Biochemist: The target is an SCP2 domain-containing protein, or possibly one domain of it, with this sequence: MSGNYEYLSQEWMDAVISRVRDSLTAEEMKHVSSSMVNIVENCPDGKRRYMYFRFENGLLEEALVGTDDDEVASKNPEFRIIGDYDTFAKISKAELGARSALMRNRIKLKGNMVKALRLSSVVDKLNKIIAQVPTDY

The starting design is a 68-residue minibinder: DEFFYRGALEYFKQRSREEDINLVRLLVQEIKKNGFEPELVEILSVLSGVYAELYGPEEADEVLAELN

A model of the two together, with the target as the first chain:
Amino acid sequence: MSGNYEYLSQEWMDAVISRVRDSLTAEEMKHVSSSMVNIVENCPDGKRRYMYFRFENGLLEEALVGTDDDEVASKNPEFRIIGDYDTFAKISKAELGARSALMRNRIKLKGNMVKALRLSSVVDKLNKIIAQVPTDY
Amino acid sequence: DEFFYRGALEYFKQRSREEDINLVRLLVQEIKKNGFEPELVEILSVLSGVYAELYGPEEADEVLAELN
């Protein structure tokens, strides 16, 4: 429990889930019902990783990390967001906003662009909480 | 934070003119359905402005007129 969690590890995600559920209200999340997978390429160990979140009425219902393409496909997420490790690290540190990442082509979106832009503020609120998790990047 | 206007300019330059105006049109349609949500209005203001900078104001103004 001491020290930092490794980014995208199971222990990191467990800490993220706990902090999000303790810190974000349904109102702050605009009662969103949606799901997204972040497909993180070029991780330092040479692997590609997945980070998945699903909200129901503004509350975090499910979140996970993994390397299993079949697991990600089975979730049928509303949004697929693809980018490299360094970009997602900046987003998770709240150093790069979701809207800016989309507009500067730092991430690629598969999904409804208008809805994604509309939801960028709630994604930024999520990442502000994630940034509070002590993390080794 | 990143500069949204400059990011939008880079984004539109990497796409076709038709894709760019279609995004502006979709934002207008979303506002018509859901009302003048401040975040949507801000996004529309920036993207229509970027479009007008790249291609002149005529098409953007026509699309924006649907909100009157």

Where does it sit on the target?

Structural biologist: On a mostly helical site, where the target's hydrophobic Met103, Met113, Val114 and Leu117 lie among the positively charged Lys30, Arg99, Arg104 and Arg118. Three binder helices meet that surface with a mix of nonpolar and acidic side chains. Every structure and every effect on binding here is a computational prediction, not a measurement.

Biochemist: Suppose the binder carries F3L/L26Q. Is it a poorer binder than the start?

Structural biologist: No, it is predicted to be a better one. In helix 1, Phe3 only grazes the target's Arg104, whereas Leu3 rests against target Ser100. In helix 2, Leu26 lies against target Val114, which Gln26 hardly reaches. The binder's Ala8 also picks up target Met103, while its Glu10 loses a salt bridge to Arg104. The changes come together, so neither can take the credit alone. Both go into the baseline, the best design so far, on which each variant is built and judged.

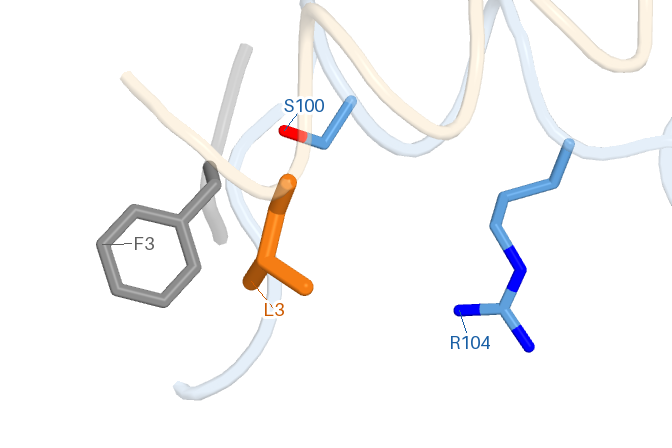
F3L beside target Ser100 and Arg104, with the old side chain in gray, the new one in orange and target residues in blue. In every panel, a dashed line is a polar contact in that particular model; some don't hold up in repeat predictions, and the text doesn't count them.

Biochemist: True or false: L3Y/E39M would boost affinity.

Structural biologist: False; predicted affinity falls sharply. In the baseline, Leu3 touches target Ser100, and Glu39 in helix 3 makes a salt bridge with target Lys30 and a hydrogen bond to Ser121. Methionine has no charge to offer the lysine, which may be the trouble. But the variant has no reliable pose, and the bulkier Tyr3 could contribute too.

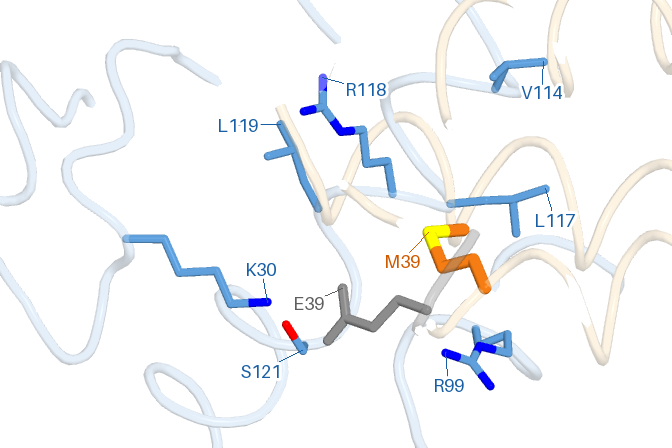
E39M laid onto the earlier design's pose, with target residues including Lys30, Arg118 and Ser121.

Biochemist: Would G7E bind better or worse than the baseline?

Structural biologist: Better, by prediction. Gly7 in helix 1 has no side chain and scarcely meets target Met103. Glu7 lies against the target's Ser100, Met103 and Arg104 and hydrogen-bonds to the serine. It plausibly fills a gap with an acid suited to the basic surroundings, and glutamate also favors a helix more than glycine does. Other contacts shift: binder Asp1 gains a salt bridge to target Arg99, Tyr11 trades target Met113 for Asn105, Ala8 slips off Met103, and Asn34 loses a hydrogen bond to target Arg118. G7E joins the baseline.

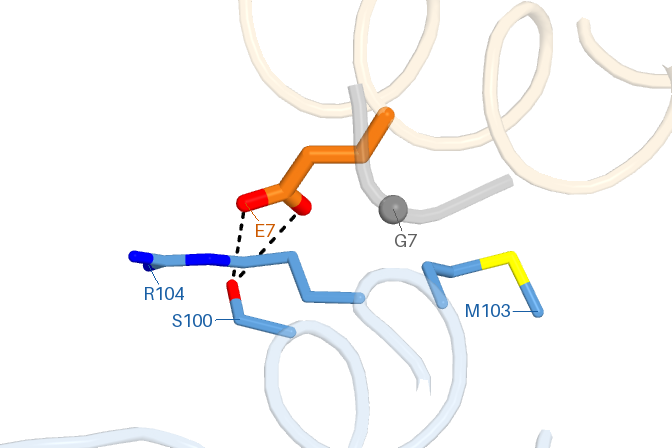
G7E with target Ser100, Met103 and Arg104.

Biochemist: Does L40P improve binding, or is it a liability?

Structural biologist: It's a severe predicted liability. Leu40 in helix 3 leans on target Arg118. Proline offers less side chain and lacks the backbone hydrogen used in helical bonding, so it may distort this stretch. The variant cannot be placed with confidence.

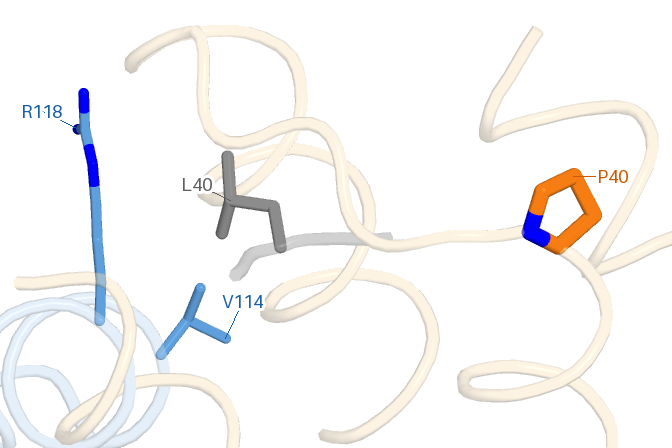
L40P laid onto the earlier design's pose, near target Val114 and Arg118.

Biochemist: Characterise the binding outcome of A8L/L27E.

Structural biologist: Greatly impaired binding is predicted, with no dependable arrangement of the complex. Ala8 in helix 1 just brushes target Met103, and Leu27 in helix 2 sits against target Val114. Leucine might crowd the first spot, or glutamate might pay for putting a charge beside a hydrophobic residue. This pair doesn't separate those possibilities.

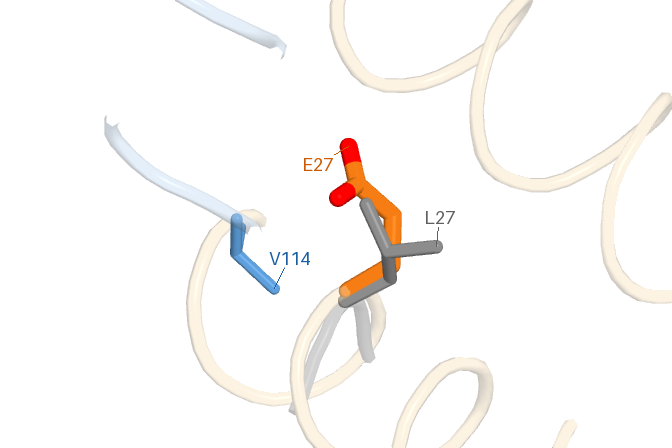
L27E laid onto the earlier design's pose, beside target Val114.

Biochemist: Suppose L23P is present. Does that make a poorer binder?

Structural biologist: Yes, a much poorer one in the prediction. Leu23 in helix 2 makes a hydrophobic contact with target Met113. Proline could both shrink that contact and bend the helix, though there is no trustworthy pose to show it.

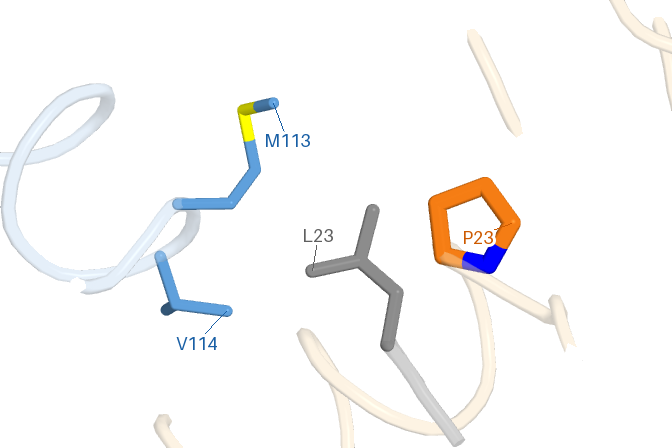
L23P with target Met113 and Val114.

Biochemist: True or false: L23Y would raise affinity.

Structural biologist: False; computed affinity drops a long way, and the placement is again uncertain. Tyrosine fits a helix far more readily than proline, so backbone disruption is unlikely to cover both results. I infer that the space by target Met113 suits leucine's size and shape better than a large ring with a polar tip.

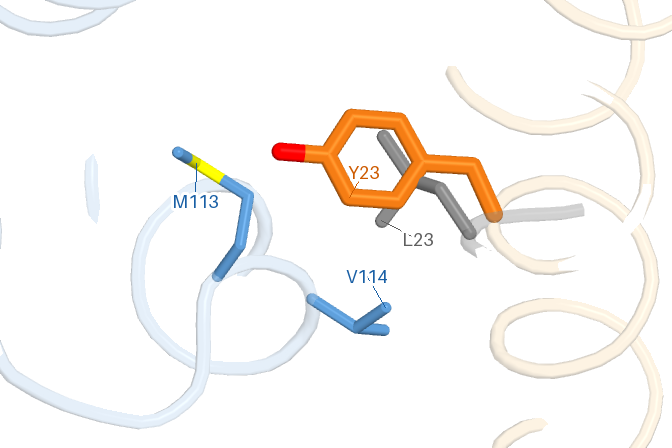
L23Y with target Met113 and Val114.

Biochemist: Would Y11F bind better or worse than the baseline?

Structural biologist: Neither; it is predicted to bind about the same. Tyr11 in helix 1 contacts the target's Met103 and Asn105. Phe11 keeps Met103 and meets target Leu102 in place of Asn105, while binder Asp1 loses its bridge to Arg99. The hydroxyl seems dispensable, but with no gain, the baseline keeps tyrosine.

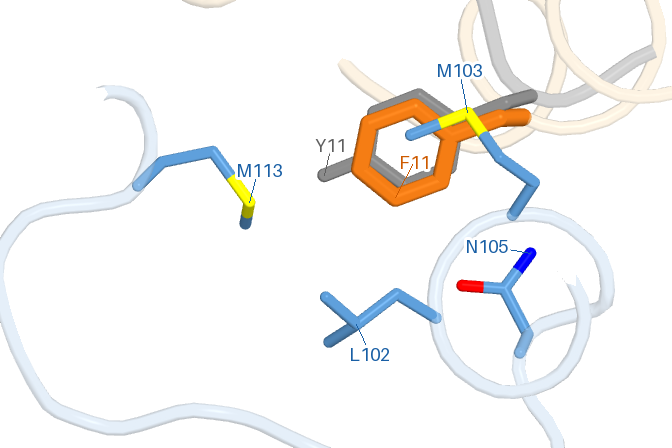
Y11F among target Leu102, Met103, Asn105 and Met113.

Biochemist: Is D1E/E39Y an improvement or a liability?

Structural biologist: A large liability for predicted binding. Asp1, at the binder's N-terminus, pairs with target Arg99, and glutamate would keep that charge with a longer reach. Tyr39 removes the charge that pairs with target Lys30. That makes position 39 the likelier suspect, but I can't assign blame with two changes and no credible pose.

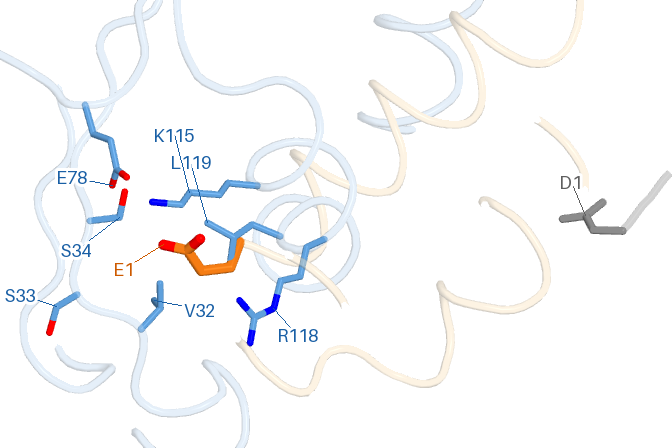
D1E laid onto the earlier design's pose, with target residues including Ser33, Glu78, Lys115 and Arg118.

Biochemist: How would you characterise binding with N34R?

Structural biologist: Essentially unchanged, as modelled. Asn34 in helix 2 touches target Arg118. Arg34 keeps that contact but brings two positive charges close, and the binder's Glu37 loses its salt bridge to the same arginine. That sounds costly, so the contacts don't readily explain the level result. Asn34 stays.

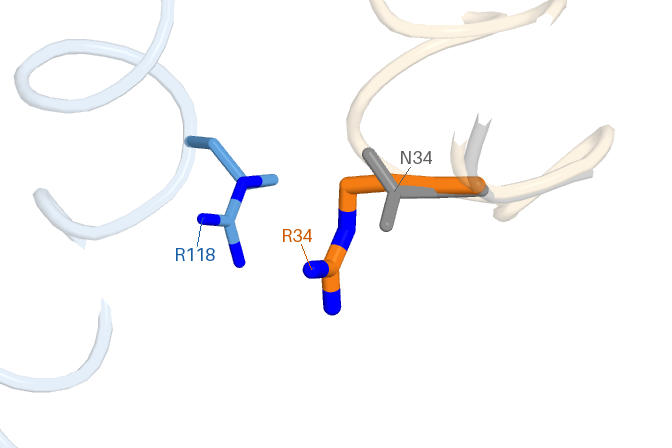
N34R next to target Arg118.

Biochemist: Suppose the binder has E7F. Would it bind more poorly?

Structural biologist: Yes, it is expected to bind far more poorly. Phe7 still lies against the target's Ser100, Met103 and Arg104, but the hydrogen bond to the serine goes. Target Arg99 loses binder Asp1 while gaining a salt bridge from Glu42 and a contact from Ile43. Since glutamate outranks both glycine and phenylalanine here, filling the space is apparently not enough; charge or hydrogen bonding probably matters as well.

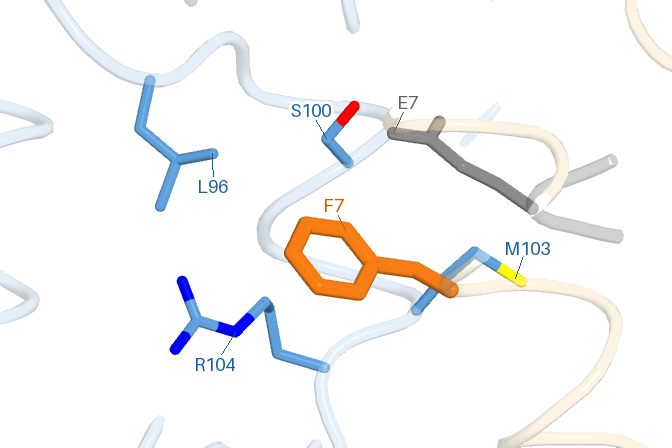
E7F with target Leu96, Ser100, Met103 and Arg104.

Biochemist: True or false: F4Q would strengthen binding.

Structural biologist: False; predicted binding is much weaker, and no pose is convincing. Phe4 in helix 1 rests on the target's Arg99 and Met103. An aromatic face suits both arginine's flat charged group and methionine's greasy chain, and flexible, polar glutamine is probably a poor substitute.

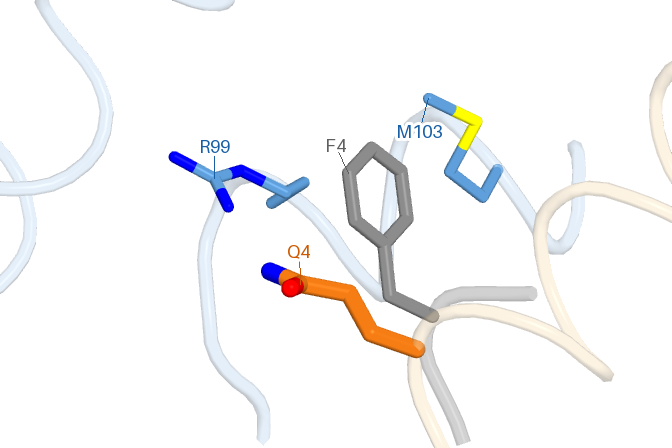
F4Q with target Arg99 and Met103.

Biochemist: Would L40Q/L47M bind better or worse than the baseline?

Structural biologist: Far worse, according to the prediction. Both positions are in helix 3, where Leu40 contacts target Arg118 and Leu47 only skims target Leu117. Alongside L40P, this is consistent with a need for a nonpolar side chain at 40. Met47 isn't tested alone, however, and the variant's own contacts are too uncertain to read.

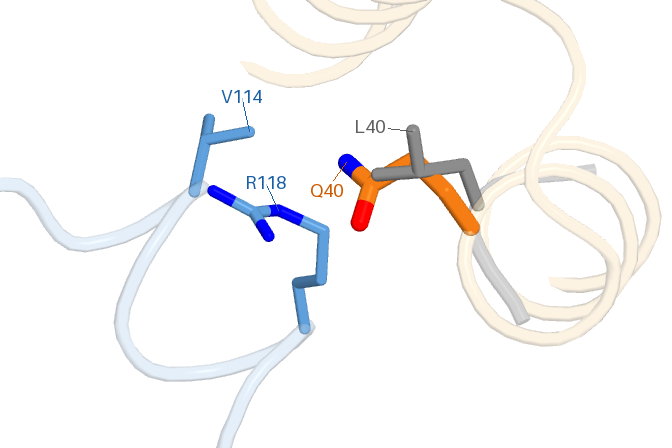
L40Q with target Val114 and Arg118.

Biochemist: Does Q26Y help binding, or is it a liability?

Structural biologist: It's a major liability in the modelled complex. Gln26 in helix 2 hardly meets target Val114, whereas Tyr26 settles against it and target Asn112, adding a hydrogen bond to the latter. Meanwhile, binder Glu30 loses its salt bridge with target Arg118. The contacts don't clearly explain so large a drop, and they show that a residue can touch more of the target without improving the design.

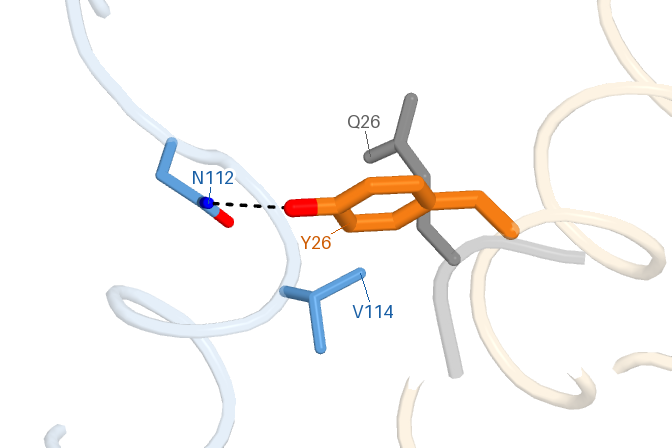
Q26Y with target Asn112 and Val114.

Biochemist: Characterise the outcome of E39D.

Structural biologist: Predicted binding is badly impaired, with no settled pose. Aspartate keeps the charge but is one carbon shorter, so it may not reach the target's Lys30 and Ser121 as Glu39 does. It is also less favorable in a helix. This variant isolates position 39, as the methionine and tyrosine pairs do not, and suggests that charge alone is insufficient there.

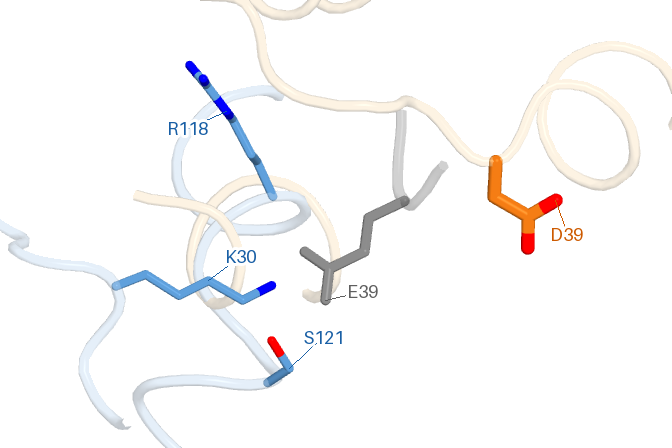
E39D laid onto the earlier design's pose, with target Lys30, Arg118 and Ser121.

Biochemist: Suppose L27A is present. Is the result a poorer binder?

Structural biologist: No, it is predicted to be a far better one. Ala27 in helix 2 still contacts target Val114, as leucine does. In helix 1, Glu7 gains a salt bridge to target Arg99, Ala8 regains target Met103, and Glu10 pairs again with target Arg104. In exchange, Glu7 leaves Arg104, Glu30 loses its bridge to target Arg118, and Glu39 loses its hydrogen bond to target Ser121. A smaller nonpolar side chain may let the binder settle differently, without the charge that glutamate brings in A8L/L27E. L27A is kept.

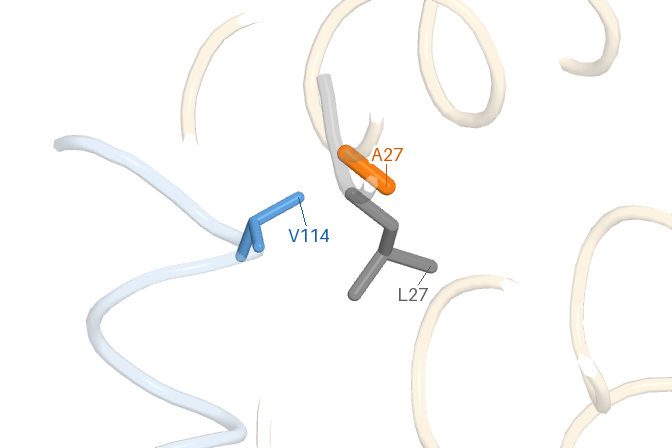
L27A beside target Val114.

Biochemist: Which design ranks best overall?

Structural biologist: The one carrying F3L/G7E/L26Q/L27A, which ranks far above the start and has a confidently predicted interface. Its sequence is: DELFYREALEYFKQRSREEDINLVRQAVQEIKKNGFEPELVEILSVLSGVYAELYGPEEADEVLAELN

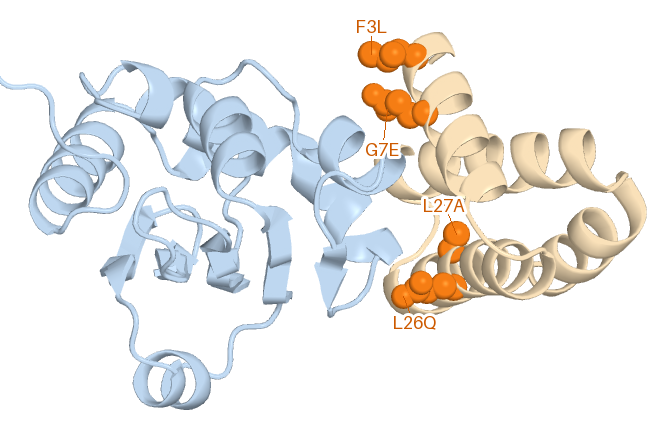
The whole final complex, with the target in pale blue, the binder in pale orange and side chains that differ from the start as orange spheres.

Biochemist: So what does this target want from a binder?

Structural biologist: The predictions favor nonpolar side chains of well-matched size: an aromatic Phe4 against the target's Arg99 and Met103, Leu23 against Met113, a small Ala27 against Val114, and probably Leu40 against Arg118. At binder position 11, tyrosine and phenylalanine serve about equally.

They also favor acids that can reach the target's basic residues. The clearest cases are the binder's Glu7, near Arg99 and Ser100, and its Glu39, paired with Lys30. Binder Asp1, Glu10 and Glu37 add salt bridges in the best design, though none is tested alone.

The predictions argue against proline in the contacting helices, glutamine at 4, a shortened acid at 39, and aromatic bulk at 7, 23 or 26, even where the ring appears to add contact.